Scientist: The target is a KTSC domain-containing protein, and the binder is an antibody Fv directed at a largely helical patch of its surface.

The target sequence is: MSIPEMVPVASSNVAEIGHDANTEVLFIRFNDGSLYTYKGVPVFEYEGLLSADSVGSYLHRNIKGNYPYERIG

The starting design is: VH: EVQLVESGGGLVQPGGSLRLSCAASGFKNSKIQMHWVRQAPGKGLEWVAYIFEIGGLIYYADSVKGRFTISADTSKNTAYLQMNSLRAEDTAVYYCARFDFWYDDSSGTLHISDYWGQGTLVTVSS VL: DIQMTQSPSSLSASVGDRVTITCRASQSIRNYLAWYQQKPGKAPKLLIYSASSLQSGVPSRFSGSRSGTDFTLTISSLQPEDFATYYCQQYSSRPWTFGQGTKVEIK

Predicted complex (target, then binder):
């Protein structure tokens, strides 16, 4: 699994976000350096995260409960 | 007020080129995210191309791959569709559109705000 | 590509009728399905997203439902302003794809 281009975000918890549209995997790097993947995430969710007033809130409300995830780093 | 305004349509011969522009105004963020959707006369809607500038995402429908190029100029809040090697079947009204996915606290669900331009007609004929 | 098969291609109805339009996805799209209304010479307008969620400002006579890969748009009591063409569209994966459209005409 290749890590896509990661985009920095302004958030108290999240450092950067990436998305691989071919595999539909969302990548979240947290400020502590940990890296998580969320599977089956359409591109529109990645766009929503990058445009959100609160990345943390969007992630918690729309992503965490709807997509299986795994820590990979 | 949020607006999308297309320009650049016109009459062109097969094999010719046109560049469409979609100027965005009134959006709170400056991140360019834009779709081109076309509609041939009397026909349905067909998604054509997509750019999400900040994510580095660009996609094309198979019917236009290799002939059309989507791009963006953040300083002008404008997306472009460069159309080369035009064919008669490319004749259509071309809409630019934006779809903002956001969380609505009042409903507790994800929402979509859709924005569309007025459309610009491209006619490809000899 | 995910194909969206929409039916019927057209229908005639009277004001007050219940109208049902269907759309079938060629594979699972979960609930990532939108319905649009388009009037002649105008851009499409989003009515329903997430299969059943009503867009703000859209009258409550519009509704959407899902059963597996089958989706339905219903207008409970057709009004004069509802004579238009309706499209389904999946946004689960690229490329985004539309159904062929259903023209709702006055009887």

What does the site offer?

Colleague: Its helices present the aromatic F44, Y46 and Y58, the aliphatic V43 and L50, and the charged E47 and R61, with strand and loop residues such as E24, A21 and P42 completing the site. I mark the antibody's residues HC for heavy chain and LC for light chain, numbered sequentially along each; unmarked residues are the target's. All structures and binding effects here are computed, and none has been tested by experiment.

Scientist: What happens in the trial of HC G108->D?

Colleague: The glycine, in the third heavy-chain loop, only grazes R61. Aspartate is predicted to stabilize the complex. It forms a salt bridge with R61, and giving that positive charge a partner probably explains the gain. This design becomes the running best, which each trial builds on and is compared with until another overtakes it.

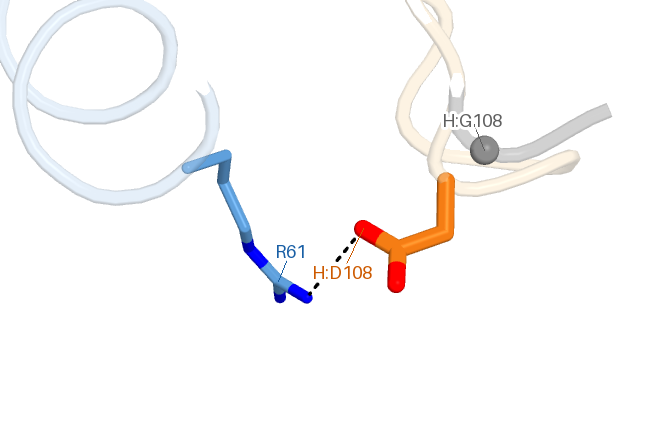
HC G108->D is shown near R61, with the old residue in gray, the new side chain in orange and the target in blue. Here and below, any dashes link polar atoms that lie close in one sampled model; the text follows the consensus of the predictions, so the two can differ.

Scientist: How about HC Y59->L?

Colleague: This tyrosine, in the second heavy-chain loop, lightly touches A21 and V43. The variant is predicted to bind more weakly. Leucine settles against A21 and some packing appears elsewhere, but HC K28 loses its salt bridge to D53, which may outweigh those gains.

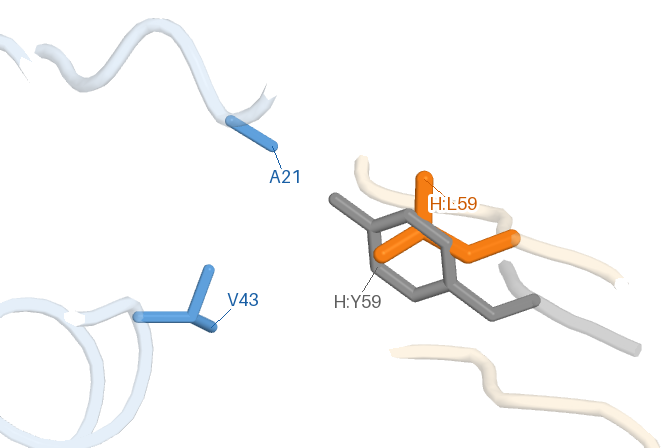
HC Y59->L is shown with target A21 and V43.

Scientist: What comes of combining HC Y103->Q / HC D105->S / LC R30->Y / LC Y32->V?

Colleague: In the third heavy-chain loop, HC Y103 rests against Y58 and R61, and HC D105 hydrogen-bonds to S57. In the first light-chain loop, LC R30 brushes G40, N66 and Y67, while LC Y32 lies against P42 and F44 and hydrogen-bonds to Y67. The combination is predicted to destabilize the complex severely. No reliable binding arrangement emerges. Removing both tyrosine rings is a plausible cause, though no substitution can be singled out.

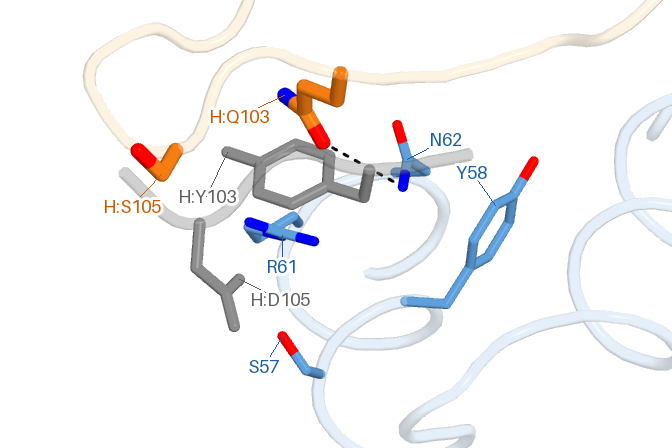
HC Y103->Q / HC D105->S is shown with target S57, Y58, R61 and N62.

Scientist: And LC Y91->W, one aromatic for another?

Colleague: The tyrosine reaches from the third light-chain loop to pack against F44. With tryptophan, the antibody is predicted to bind far more weakly. Its placement on the target becomes uncertain, so I can only infer that the larger ring does not fit beside F44.

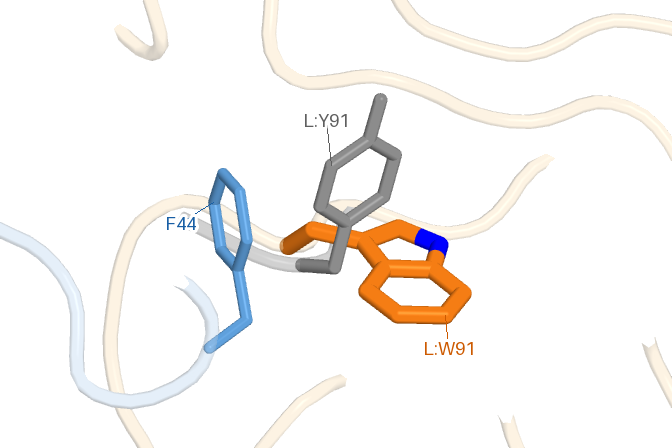
LC Y91->W is shown near target F44, with the variant laid onto the earlier design's pose.

Scientist: What does HC K28->Y do?

Colleague: That lysine, in the first heavy-chain loop, makes the salt bridge to D53. Replacing it is predicted to destabilize the complex. Tyrosine hardly reaches D53 and has no positive charge to offer, which suggests that the charge pairing is useful.

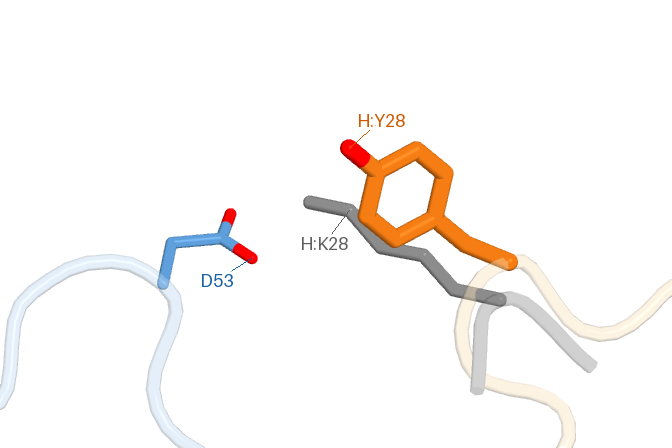
HC K28->Y is shown beside target D53.

Scientist: In the same loop, what about HC Q33->K?

Colleague: The glutamine makes only marginal contact with E47. The lysine variant is predicted to bind more weakly. It skims E47 and S51 without forming a salt bridge. The contacts don't explain the loss, but a nearby opposite charge is evidently no guarantee of pairing.

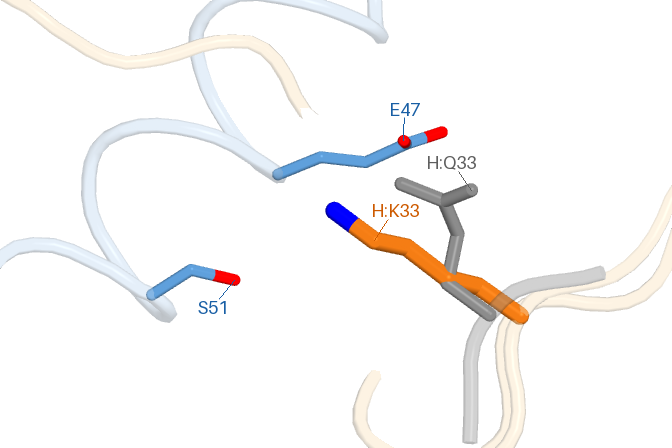
HC Q33->K is shown with target E47 and S51.

Scientist: How does HC F101->L fare?

Colleague: This phenylalanine, in the third heavy-chain loop, sits against F44. Leucine is predicted to destabilize the complex greatly, and the antibody has no well-defined position on the target. Leucine is still hydrophobic, so what is missing may be the broad, flat face of the ring.

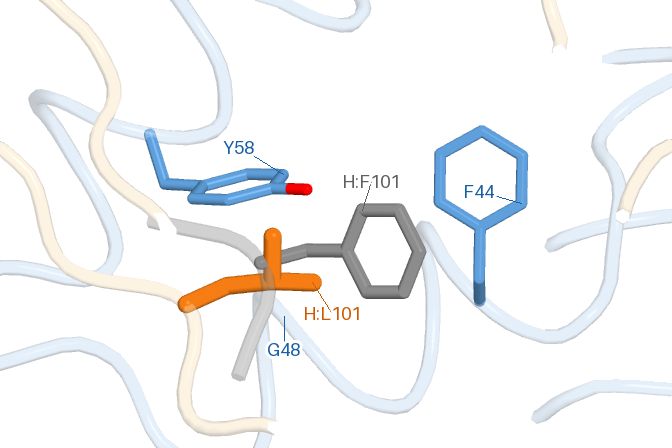
HC F101->L is shown among target F44, G48 and Y58.

Scientist: Take HC F52->M / HC D108->G / HC H111->T / LC S92->R. What follows?

Colleague: HC F52, in the second heavy-chain loop, packs against E47 and L50, and HC D108 pairs with R61. HC H111, in the third, has no consistent target contact, and LC S92, in the third light-chain loop, just reaches E24 and P42. This variant is predicted to bind much more weakly, with no dependable pose. Reverting the helpful aspartate probably contributes, but the other effects cannot be separated.

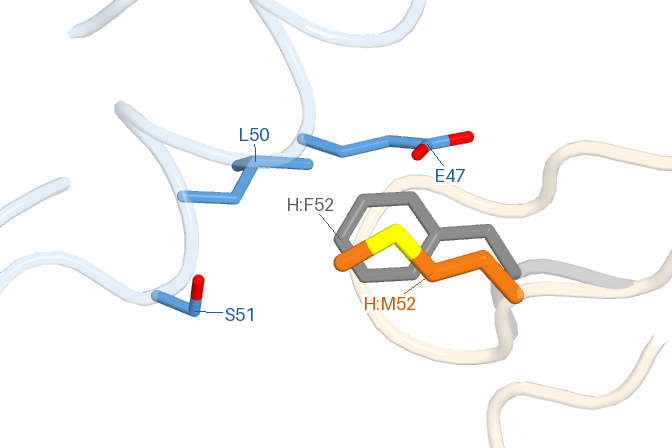
HC F52->M is shown with target E47, L50 and S51.

Scientist: And HC Y59->Q / HC Y103->W / LC Y91->R / LC S92->E?

Colleague: HC Y59 grazes A21 and V43, and LC S92 grazes E24 and P42. The firmer contacts are HC Y103 on Y58 and R61, and LC Y91 on F44. Together the substitutions are predicted to destabilize the complex sharply, leaving the new contacts unresolved. Trading a ring beside F44 for a charged side chain could be costly, though it is only one suspect.

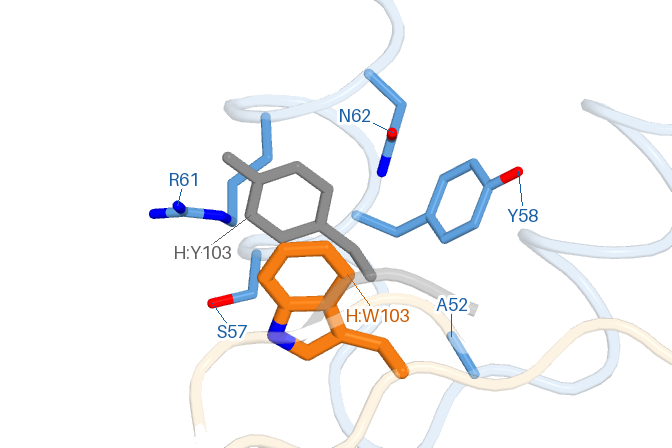
HC Y103->W is shown with target A52, S57, Y58, R61 and N62.

Scientist: What about the pair HC Y103->W / LC Y32->V?

Colleague: HC Y103 covers Y58 and R61, while LC Y32 meets P42, F44 and Y67. The design is predicted to bind far more weakly and cannot be placed with confidence. Tryptophan might crowd its neighbors, valine might leave a gap beside F44, or both.

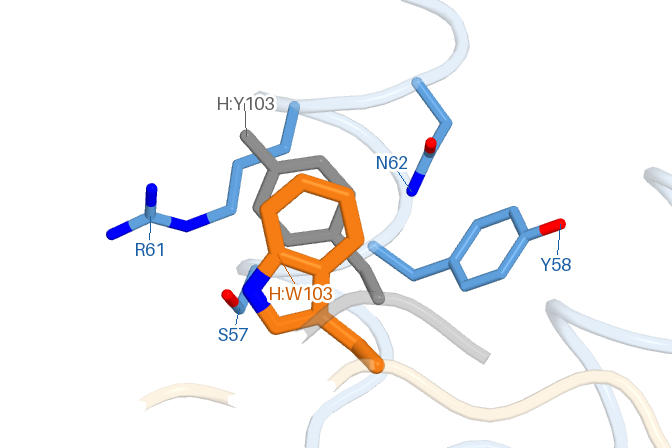
HC Y103->W is shown near target S57, Y58, R61 and N62.

Scientist: What is the effect of HC K31->W / HC F101->L?

Colleague: HC K31, in the first heavy-chain loop, brushes L50, and HC F101 contacts F44. The pair is predicted to destabilize the complex heavily, again without a trustworthy pose. The leucine does that alone, so it is probably enough to explain the result, and tryptophan does not rescue it.

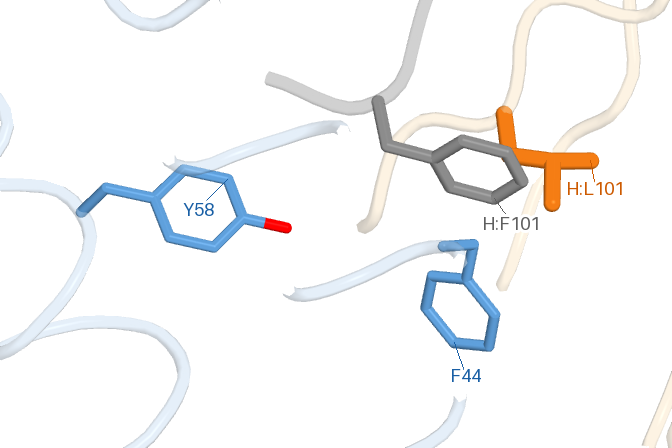
HC F101->L is shown beside target F44 and Y58.

Scientist: And methionine there, HC F101->M?

Colleague: That replaces the ring against F44 with a flexible hydrophobic chain. The variant is predicted to bind much more weakly. Its binding geometry is unclear, but flexibility seems a poor substitute for aromatic shape.

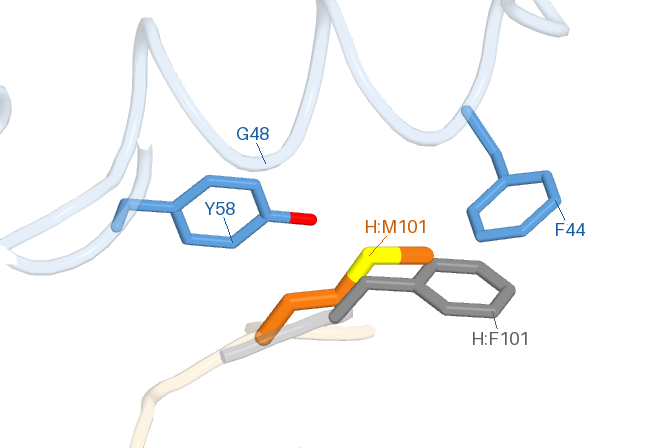
HC F101->M is shown with target F44, G48 and Y58.

Scientist: How does LC Y32->W / LC S92->Q compare?

Colleague: In the running best, which still carries only HC G108->D, LC Y32 packs against P42 and F44 and hydrogen-bonds to Y67, while LC S92 skims E24 and P42. The pair is predicted to stabilize the complex. Tryptophan keeps the packing but gives up the bond to Y67. Glutamine hydrogen-bonds to E24, and LC R30 gains a salt bridge to the same residue. The broader ring, the new polar contacts or both may be responsible. Both substitutions carry forward.

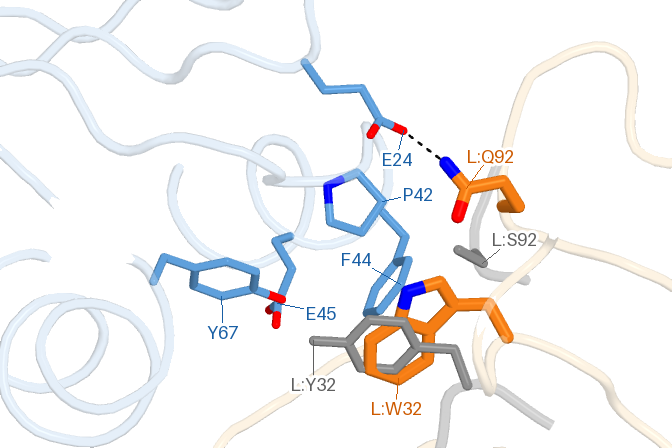
LC Y32->W / LC S92->Q is shown with target E24, P42, F44, E45 and Y67.

Scientist: On that background, what does HC F101->I do?

Colleague: The phenylalanine still lies against F44. With isoleucine, the antibody is predicted to bind far more weakly. Isoleucine does pack against F44, and contacts appear elsewhere, including a hydrogen bond from HC Y103 to R61, so the contacts alone don't explain it. Taken with leucine and methionine, it suggests that this position needs an aromatic ring.

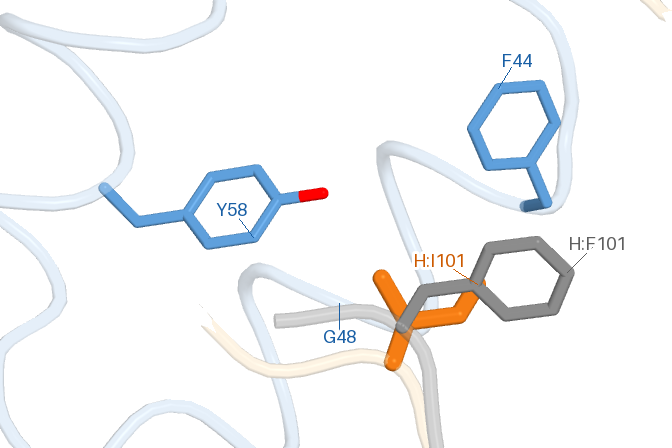
HC F101->I is shown among target F44, G48 and Y58.

Scientist: What about LC R94->L?

Colleague: This arginine, in the third light-chain loop, forms a salt bridge with E47. The leucine variant is predicted to bind far more tightly and becomes the running best. Leucine packs against V43, and the antibody shifts on the target. HC Y50 now meets V43 too, and HC Q33 both rests on E47 and hydrogen-bonds to it. In exchange, HC I54 leaves L50, HC L110 leaves Y58, and LC R30 loses its salt bridge to E24. The likely benefit is burying hydrophobic V43 while E47 finds another polar partner.

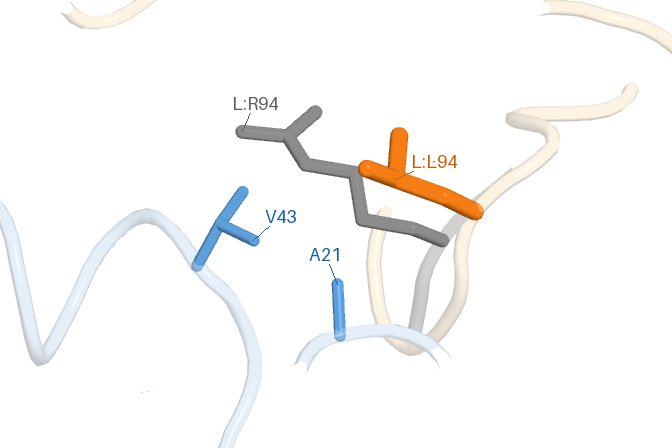
LC R94->L is shown near target A21 and V43, with the old binder laid onto the new pose.

Scientist: And HC F52->L / HC L57->I / HC L110->V / LC N31->K?

Colleague: In the second heavy-chain loop, HC F52 contacts Y46, E47 and L50, and HC L57 contacts Y46. HC L110, in the third, lies against F44, while LC N31, in the first light-chain loop, has no lasting target contact. The set is predicted to stabilize the complex and is kept. HC L52 retains Y46 and E47, HC I57 retains Y46, HC V110 reaches both F44 and Y58, and LC K31 still lacks a steady partner. HC I54 gains packing with V7, and HC F101 a backbone hydrogen bond to S51. Hydrogen bonds are lost from the HC G55 backbone to Y46 and from HC Y59 to the A21 backbone. The reshaped side chains may let the loops seat better, but none can take individual credit.

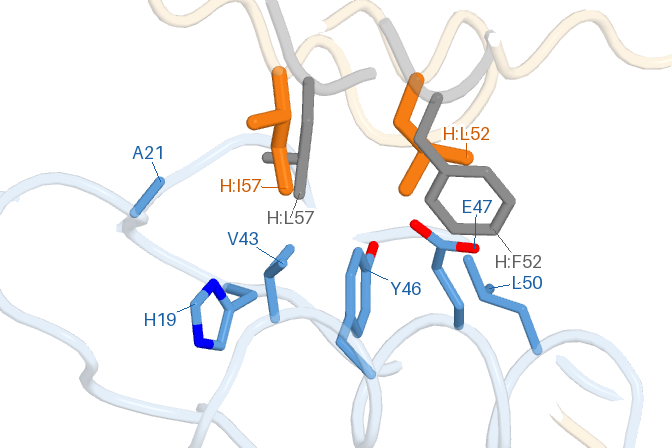
HC F52->L / HC L57->I is shown with target H19, A21, V43, Y46, E47 and L50.

Scientist: Which design is best overall?

Colleague: That one, carrying HC F52->L / HC L57->I / HC G108->D / HC L110->V / LC N31->K / LC Y32->W / LC S92->Q / LC R94->L. It is predicted to bind far more tightly than the start, with a confidently modeled interface.

Its sequence is: VH: EVQLVESGGGLVQPGGSLRLSCAASGFKNSKIQMHWVRQAPGKGLEWVAYILEIGGIIYYADSVKGRFTISADTSKNTAYLQMNSLRAEDTAVYYCARFDFWYDDSSDTVHISDYWGQGTLVTVSS VL: DIQMTQSPSSLSASVGDRVTITCRASQSIRKWLAWYQQKPGKAPKLLIYSASSLQSGVPSRFSGSRSGTDFTLTISSLQPEDFATYYCQQYQSLPWTFGQGTKVEIK

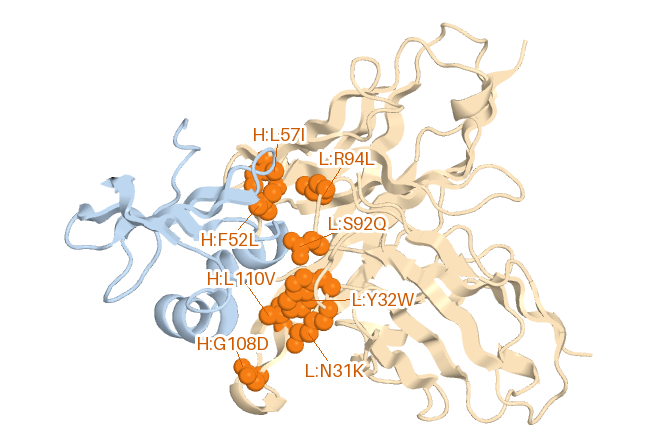
The whole final complex is shown with the target in pale blue, the binder in pale orange and the side chains that differ from the start as orange spheres.

Scientist: So what does this target want from a binder?

Colleague: The predictions favor surrounding F44 with aromatic rings, namely HC F101, LC Y91 and LC W32, supported by HC V110. They favor hydrophobic cover for V43 from LC L94, and accommodate aliphatic HC L52 and HC I57 against Y46. E47 takes hydrogen bonds from neutral HC Q33 and HC Y50. HC Y103 spans Y58, R61 and N62, though its contribution is never isolated.

Polar partners for R61 and E24 look useful, but their pairings are less fixed. The HC D108 salt bridge is not among the final model's contacts, and there LC S93 bonds to E24 while LC Q92 turns to the G40 backbone.

The predictions disfavor replacing the HC F101 ring with a nonaromatic hydrophobe, enlarging LC Y91 to tryptophan and, less strongly, HC K28->Y, HC Q33->K and HC Y59->L. Around F44 especially, they favor matching the shape of the surface as well as its hydrophobicity.